The target is a bacterial glycerol-3-phosphate dehydrogenase [NAD(P)+], with this sequence: MKSAEPNPGTLKIGVVGAGSWGTTLANLLAKKHYSVTLWAFEADLVERMRKTRENDLFLPGFPLADGLAFSNDLAEVVAGRDLLLLVPPSQVMRRVVEQAATHIAPGTLIVSAAKGIENETLQLMSQVLAETLPAPLAERLAFLSGPSFAREVAAEMPTAVAIAAENPAICRAAQEVFSTAAFRVYTNDDVIGIELGGALKNVIALAAGVSDGLGFGHNTRAALITRGLAEMTRLGLALGAQPATFAGLAGMGDLVLTCTGDLSRNRSVGMELGRGRSLEDILAGMTMVAEGVKTTLSAYQLAVRLGVEVPITAQMYRILYQGKSPRQAVSELMLRELKPEGL

The starting design is a minibinder of 93 residues: SLFDFSLEEVIELMKEFNLSLQDLISVMIRAVEARQKFGNGFNFKELVESVLWLAKKTGESPEKVLEVIKDIMKESGSSSLSVIRKKVLESFQ

This is the structural model for those sequences.
């Protein structure tokens, strides 16, 4: 596409990552009549989606738009695009982009919807992408906050999300591409806050799940969510995020939904831990990634590096990675709750 | 997310209804749970605001207001928030 004023029906979009989020967003874009190709790592899933028009592995029960194309060939998906949507699991973003980078056309608008912190480097996705993309492409980045539940977006339930970019023109261009009547995209200038809000809510959702699985009540969940918001804010401020981000579109309400909703994978993993199942057994039975498990490690290590107090994240780290009893961990958090703390 | 109040809205709700942040979050938790039982038919923010308004008008806790809303929904099967607000006020008179 070389036109300065492209017909929306001629925009060529590559979507990298066929998890529930990537598939949902690819389908949303295809319903807008863009030329969309979705990349899946699994070759057999590509063949099934072509035949059945359904992602039976990661978004079962939702028919996919007739115009949506599928491929297992990364170079094919990323080459010659007006926009790339990057939504692989956060821990593989670096590898995927390193493989793709030489194929990406100059001038491509790049949007990340991946949530998480890279474990080995403790880097946000904005930092990973700045290191792996050629400099001209790194200046064309935007970051989409994820909706709490992909299935609600796939069902066209009203949803509002944020798009953040350093460059306002890039931010507005991405906003126009993704917005629909049911999927409202609002601009935000806080890239760090948008990324952290998406990553850290999953850690708090695990903790809320553990509390629920132990049989604690609404007051305990409310306290964990309230203190979790404070933790997210402290870590975000230390990284340069704006405080208002965590009270807004990427913050409090989405955190409550993620910690309460029946569709939350991270809350479900937490519930099984609280009921006494081992993490190993829980994860062995899952087909989808629970990002909060891996994010707990990187978030804790990042907080230690920065000297930021994160009591909930620290206890979740001890449960997940050091075998600490869930009951002991939550009891210690409840004792800490008796001390005066402000928002 | 359509579940998010702006910072200004949070401050306004806390001030108008004399709530701590934790109290507001507690109401939001219960509203998410109630909304899921009703098949997600109510706008979340409108439900939260209606519960707080009804609690203030009746002098009852938000928790008790939500229990009455649940009972009304079981009896009628489906109603608008305006109808529910009227019935809740009547049940506490």
């Amino acid at each position: 596409m070389k036109s300065a004023e492209p017909n929306p029906g001629t925009l060529k979009i590559g979507v990298v990552g066929a998890g529930s989020w990537g598939t949902t967003l690819a389908n949303l874009l295809a319903k807008k009549h863009y030329s969309v190709t979705l990349w899946a790592f699994e070759a057999d899933l590509v063949e099934r989606m072509r035949k059945t028009r359904e992602n039976d592995l990661f978004l079962p029960g939702f028919p996919l738009a007739d115009g949506l194309a599928f491929s297992n060939d990364l170079a094919e998906v990323v080459a010659g695009r007006d926009l790339l949507l990057l939504v692989p699991p956060s821990q593989v973003m670096r590898r995927v982009v390193e493989q793709a980078a030489t194929h990406i056309a100059p001038g491509t608008l790049i949007v990340s919807a991946a949530k998480g912190i890279e474990n080995e480097t403790l880097q946000l996705m904005s930092q990973v992408l700045a290191e792996t993309l050629p400099a001209p492409l790194a200046e064309r980045l935007a970051f989409l906050s994820g909706p709490s539940f992909a299935r609600e977006v796939a069902a066209e339930m009203p949803t509002a999300v944020a798009i953040a970019a350093e460059n306002p023109a890039i931010c507005r261009a991405a906003q126009e591409v993704f917005s629909t009547a049911a999927f409202r995209v609002y601009t935000n200038d806080d890239v760090i806050g948008i990324e952290l809000g998406g990553a850290l809510k999953n850690v708090i959702a695990l903790a809320a799940g553990v509390s629920d699985g132990l049989g604690f009540g609404h007051n305990t969940r409310a306290a964990l969510i309230t203190r979790g918001l404070a933790e997210m804010t402290r870590l975000g401020l230390a990284l340069g995020a704006q405080p208002a981000t965590f009270a807004g579109l990427a913050g409090m309400g989405d955190l409550v939904l993620t910690c309460t909703g029946d569709l939350s994978r991270n809350r479900s993993v937490g519930m099984e831990l609280g009921r006494g199942r081992s993490l190993e057994d829980i994860l062995a039975g899952m087909t989808m990634v629970a990002e909060g498990v891996k994010t707990t490690l990187s978030a804790y290590q990042l907080a230690v590096r920065l000297g930021v107090e994160v009591p909930i994240t620290a206890q979740m780290y001890r449960i997940l990675y050091q075998g600490k009893s869930p009951r002991q961990a939550v009891s210690e958090l409840m004792l800490r709750e008796l001390k005066p703390e402000g928002l | 997310s359509l579940f998010d109040f702006s910072l200004e809205e949070v401050i306004e709700l806390m001030k108008e209804f004399n709530l701590s942040l934790q109290d507001l979050i507690s109401v939001m938790i219960r509203a998410v749970e109630a909304r899921q039982k009703f098949g997600n038919g109510f706008n979340f923010k409108e439900l939260v605001e209606s519960v707080l308004w009804l609690a203030k008008k009746t002098g009852e806790s938000p928790e008790k207001v939500l229990e009455v809303i649940k009972d009304i929904m079981k009896e009628s099967g489906s109603s608008s928030l305006s109808v529910i607000r009227k019935k809740v006020l009547e049940s506490f008179q």

The site centers on two largely helical stretches of the target, H218 to L229 and A244 to T260, with P158 and the neighboring strand alongside. The binder lays its second helix, including L21 through E33, across these stretches, while its N-terminal loop reaches target P158, G253, D254 and L257. All structures and binding outcomes here come from computation, and none has been measured. Each round edits the baseline, meaning the best design so far, and is judged against it.

Round 1. What does L66Y do in the binder's fourth helix?

Result: The edit is predicted to be helpful, and it joins the baseline. Neither leucine nor tyrosine keeps a steady contact with the target from this position. The only interface change is that binder F3 loses its packing against target L257, so the contacts do not explain the gain.

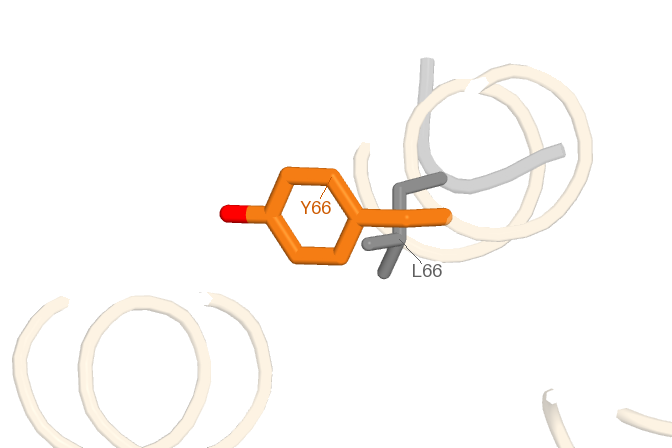
L66Y, with the old side chain in gray and the new one in orange; target residues, blue in the close-ups, are too distant to appear here. Dashes in these pictures mark polar contacts in a single prediction; only those that persist from model to model count as bonds in the text.

Round 2. How does the binder fare with L7A+Q22N+E33Y, spread over its first two helices?

Result: Predicted affinity decreases sharply, and the edits are dropped. In the baseline, binder L7 rests on target A244 and G248, binder Q22 lies against target A222, A223 and T226, and binder E33 forms a salt bridge with target R221. The variant cannot be placed reliably on the target. Shortening two side chains and removing a charge may loosen several attachments at once, but no single edit can be blamed.

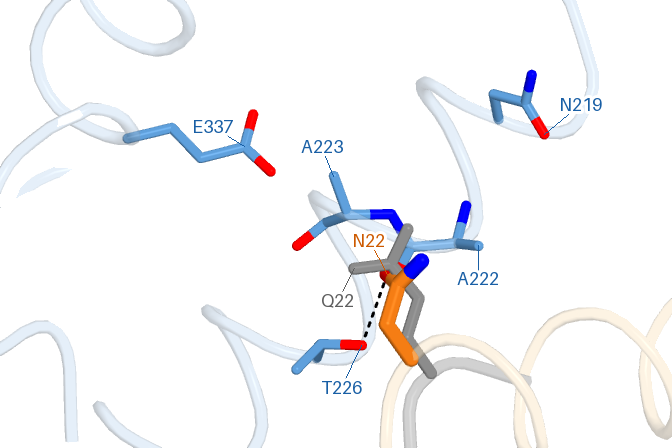
Q22N, shown with target N219, A222, A223, T226 and E337.

Round 3. What happens when L21F puts an aromatic ring on the second helix?

Result: The variant is expected to be a much weaker binder, so L21 stays. The leucine touches target T226 and M252, and phenylalanine keeps both while adding L229. Further along the helix, binder I25 loses target T226, and binder S26 loses its hydrogen bond and packing with target H218, although binder E33 gains a hydrogen bond to that histidine. The larger ring may nudge the helix out of its preferred seat.

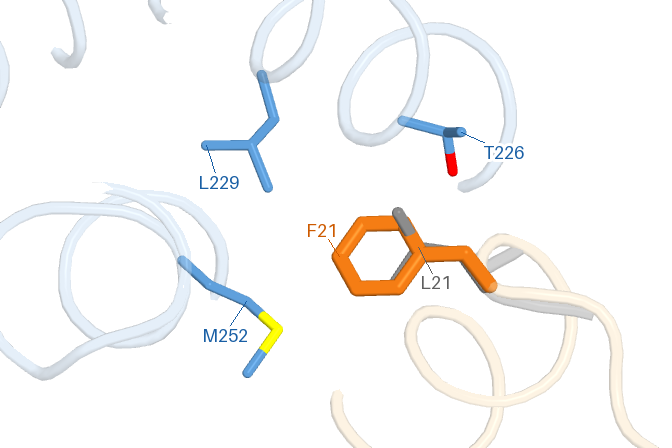
L21F beside target T226, L229 and M252.

Round 4. What comes of F44L in the third helix?

Result: This edit is predicted to boost binding and is carried forward. F44 has no lasting target contact, and the leucine only grazes target L257. More changes in the binder's N-terminal loop, where L2 gains target T159 and F3 gains target V256 and L257; meanwhile, binder I25 loses target A222. The benefit may be indirect, with a smaller side chain letting the loop settle onto a hydrophobic patch.

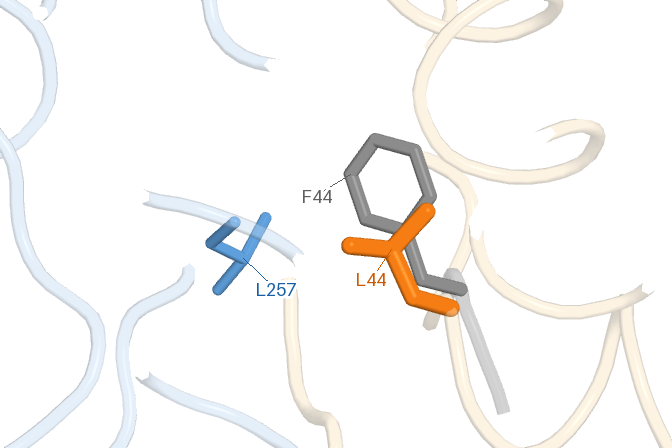
F44L, shown with target L257.

Round 5. How do L2A+F5L+L21I, in the N-terminal loop and second helix, affect the design?

Result: Together they are predicted to be harmless, with no clear gain, and the baseline stands. Binder L2 touches target T159 and A160, whereas alanine reaches only A160. At position 5, either side chain just brushes target A247, G248 and L249. Isoleucine at 21 trades leucine's contact with target T226 for one with M252. Alongside round 3, this suggests that position 21 accepts a leucine-sized side chain more readily than a ring.

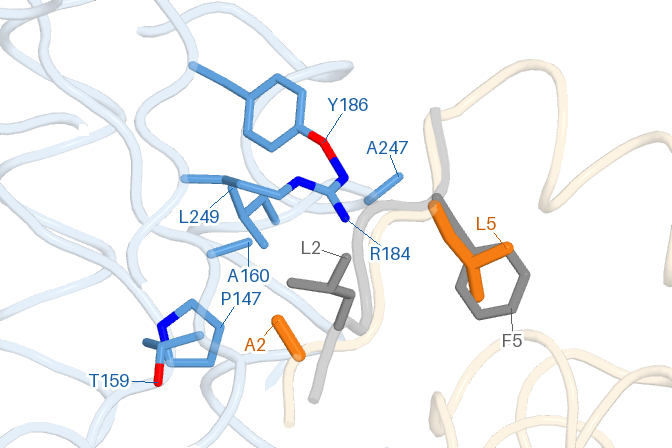
L2A and F5L, with target residues including T159, A160, A247 and L249.

Round 6. What about D4S+Q22S+I29L, in the same loop and helix?

Result: The combination is predicted to be very damaging and is set aside. Binder D4 hydrogen-bonds to target Y186 and lies against it, while serine touches L249 instead. Serine at 22 keeps target T226 but gives up A222 and A223. Leucine at 29 retains isoleucine's contacts with target H218, R221, A222 and I225 and adds V256 and T260. Among other shifts, binder I25 loses target V256, and binder Q36 loses its hydrogen bond to target D262. The losses may outweigh the added packing, though the edits' effects cannot be separated.

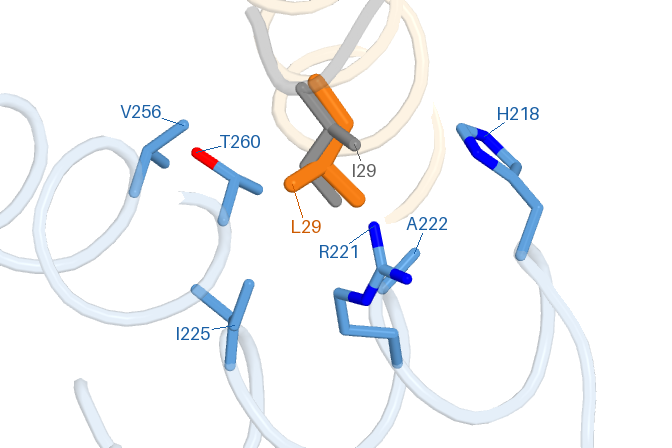
I29L among target H218, R221, A222, I225, V256 and T260.

Round 7. What does a negative charge from Q36E do on the second helix?

Result: Predicted affinity is essentially unchanged, and the baseline keeps Q36. Both glutamine and glutamate hydrogen-bond to the backbone of target D262. Glutamate also packs against G261 and D262, but brings its charge close to the like charge of D262. The extra packing and the repulsion may roughly cancel.

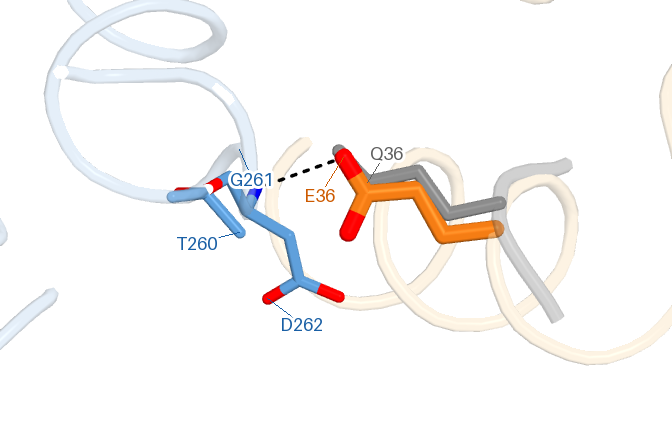
Q36E near target T260, G261 and D262.

Round 8. Does moving a side-chain branch with L7I matter in the first helix?

Result: The edit is predicted to be tolerated but offers no advantage, so it is not kept. Either residue rests on target A244 and A247, and binder N40 picks up a contact with target M157 in the variant. The small alanine patch seems indifferent to which of these hydrophobic shapes covers it.

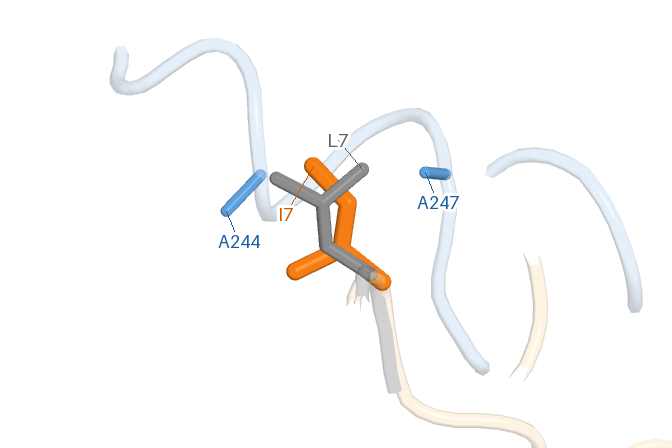
L7I beside target A244 and A247.

Round 9. How does the design respond to I25W in the second helix?

Result: Tryptophan is predicted to diminish binding greatly, and I25 remains. The isoleucine sits among target I225, T226, M252 and V256, bridging the site's two helical stretches. The variant has no dependable bound arrangement, so its contacts are unknown. Probably this mostly hydrophobic hollow has too little room for an indole ring.

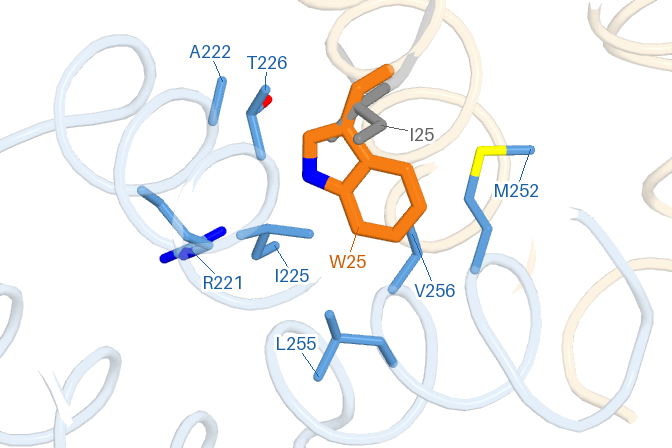
I25W laid onto the earlier design's pose, with target residues including I225, T226, M252 and V256.

Round 10. What is the effect of L7A+M14R+A34L across the first two helices?

Result: The set is predicted to be advantageous, and all three edits enter the baseline. Alanine at 7 keeps target A244 but lets go of A247. Positions 14 and 34 make no persistent target contact before or after. Elsewhere, binder L24 gains target M252 and binder L2 loses target A160. The helices may settle differently, but the contacts give no clear explanation, and no one edit earns the credit. L7A also appears in round 2, which hints that the loss there involves Q22N, E33Y or both.

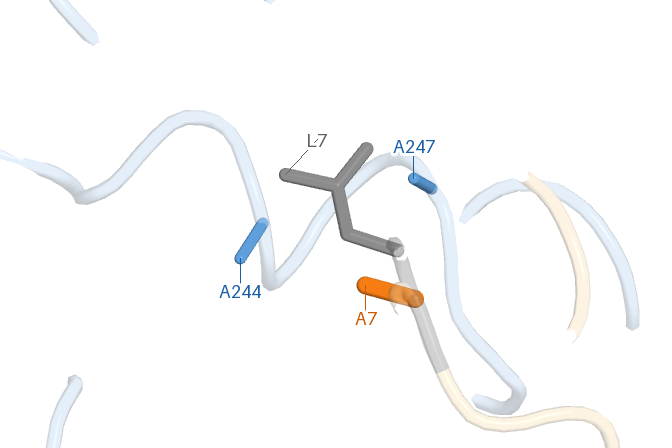
L7A, shown with target A244 and A247.

Round 11. What follows when R35K exchanges one positive side chain for another on the second helix?

Result: The variant is expected to bind about as well as the baseline, which retains R35. Arginine forms a salt bridge with target E152, whereas lysine finds no steady partner. This bridge therefore seems to contribute little, perhaps because water competes for the charged groups.

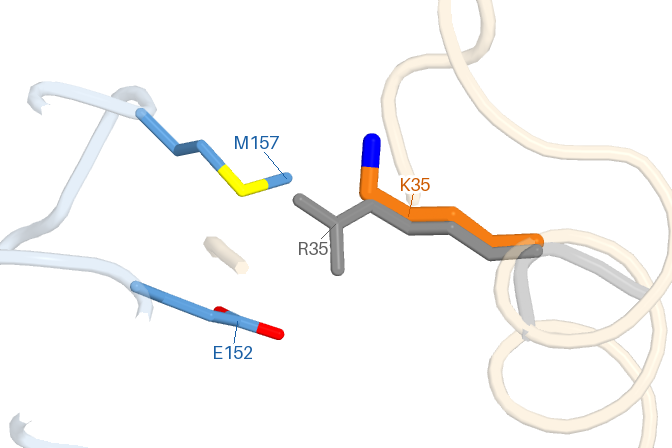
R35K with target E152 and M157.

Round 12. And when E33D exchanges one negative side chain for another on that helix?

Result: This edit is predicted to be harmful and is discarded. Glutamate forms a salt bridge with target R221, while aspartate, one methylene shorter, loses it and only skims H218. Binder S26 also loses its hydrogen bond to target H218, binder L24 leaves target M252, and binder S1 shifts from target A160 to E152, P158 and L257. Since the charge is the same, reach appears to matter here.

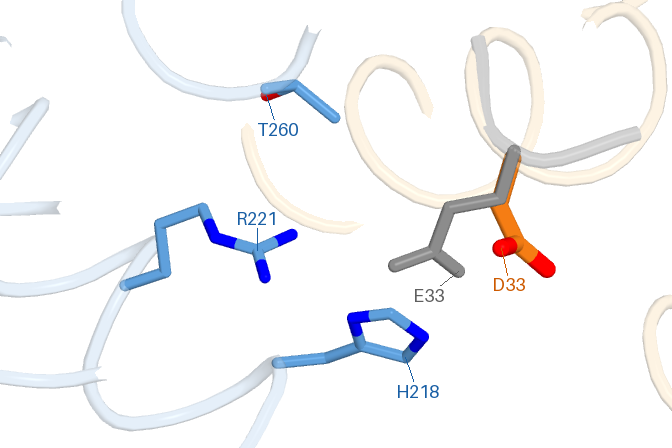
E33D near target H218, R221 and T260.

Round 13. What does S6T do in the N-terminal loop?

Result: Predicted affinity holds about level, and the baseline is unchanged. Serine makes only a glancing contact with target G248, and threonine has no consistent one. Binder Q36 gains target G261 while binder L24 loses target M252. The added methyl group probably matters little at so peripheral a position.

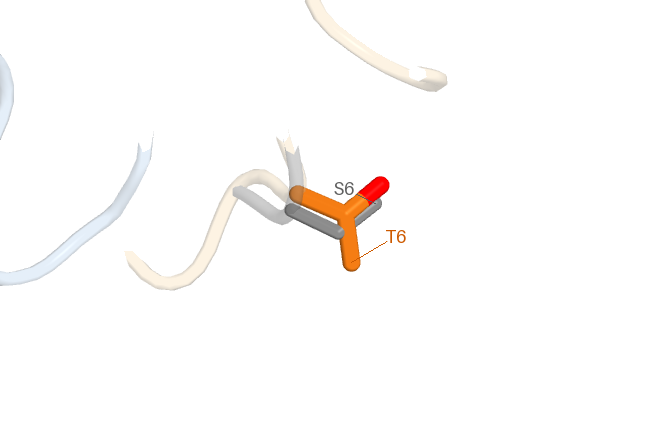
S6T, with no target residue near enough to be drawn.

Round 14. How does I29V play out on the second helix?

Result: Valine is predicted to be tolerated, without improvement, so I29 stays. Isoleucine touches target H218, R221, A222 and I225, while valine keeps only H218. Among several other shifts, binder I25 takes up target A222 and binder L2 regains target A160, while binder F3 loses target L257. Such adjustments may compensate for the smaller side chain.

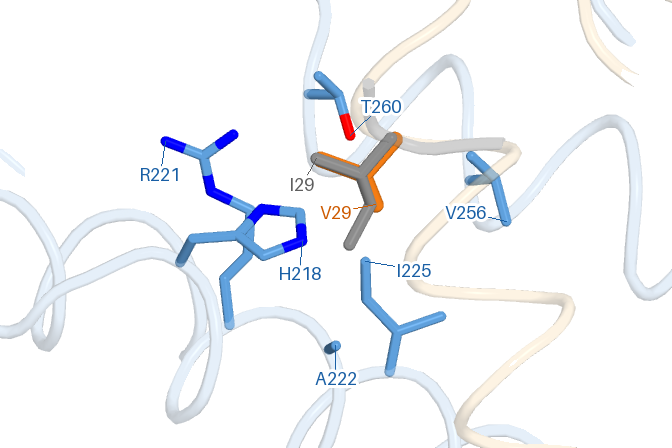
I29V among target H218, R221, A222, I225, V256 and T260.

Round 15. What happens with F3V+S26Q+R30F, in the N-terminal loop and second helix?

Result: The variant is expected to be a weaker binder and is not adopted. Binder F3 covers target G253, V256 and L257, whereas valine sits against P147 and A160. Glutamine at 26 replaces serine's hydrogen bond to target H218 with packing against A222. Position 30 touches target H218 as either residue. Binder E33 gains a hydrogen bond to that histidine, but binder S1, A7 and L24 each lose contact with a target partner. Losing the aromatic cover or the serine's hydrogen bond could explain the decline, though neither is isolated.

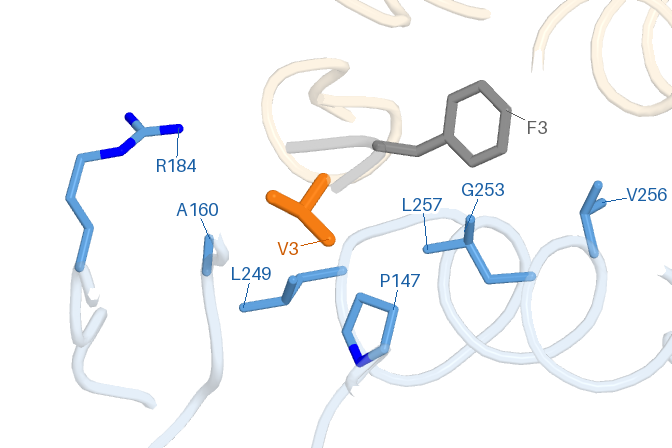
F3V with target residues including P147, A160, G253, V256 and L257.

The best design overall comes from round 10. It carries L7A+M14R+A34L+F44L+L66Y, has a confidently modelled interface, and is expected to be a much stronger binder than the start.

Its sequence is: SLFDFSAEEVIELRKEFNLSLQDLISVMIRAVELRQKFGNGFNLKELVESVLWLAKKTGESPEKVYEVIKDIMKESGSSSLSVIRKKVLESFQ

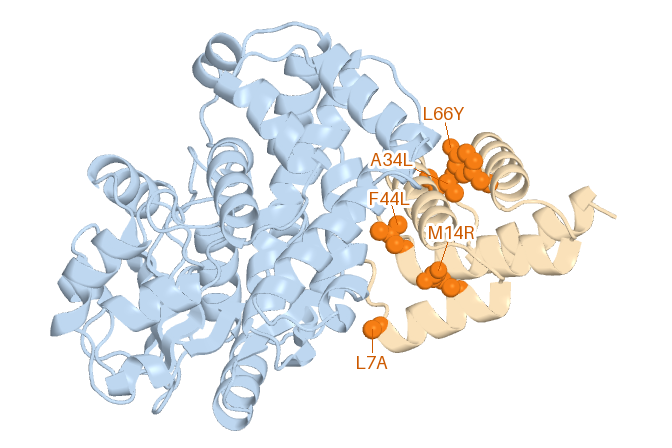
The whole final complex, with the target in pale blue, the binder in pale orange and the side chains that differ from the start as orange spheres.

What does this target want from a binder?

The predictions favor a helix that lays medium-sized aliphatic side chains across target I225, T226, M252 and V256. Binder I25 is central, flanked by L21, L24, M28, I29 and V32, with isoleucine acceptable at 21 and valine at 29. Beside this core, they favor glutamate at binder position 33, long enough to reach target R221. Binder Q22 against target A222 and A223, binder S26 bonded to target H218, and binder F3 over target V256 and L257 also look worth keeping, though that evidence comes from combined edits. The binder's N-terminal loop adds backbone hydrogen bonds to target A160 and L249.

Binder positions 6, 7, 35 and 36 accept the modest changes tried. The predictions argue against bulky rings at 21 or 25, a shorter acid at 33 and, less certainly, a shorter side chain at 22. They favor preserving the central contacts and exploring positions with little or no direct target contact, where the predicted gains in these rounds arise.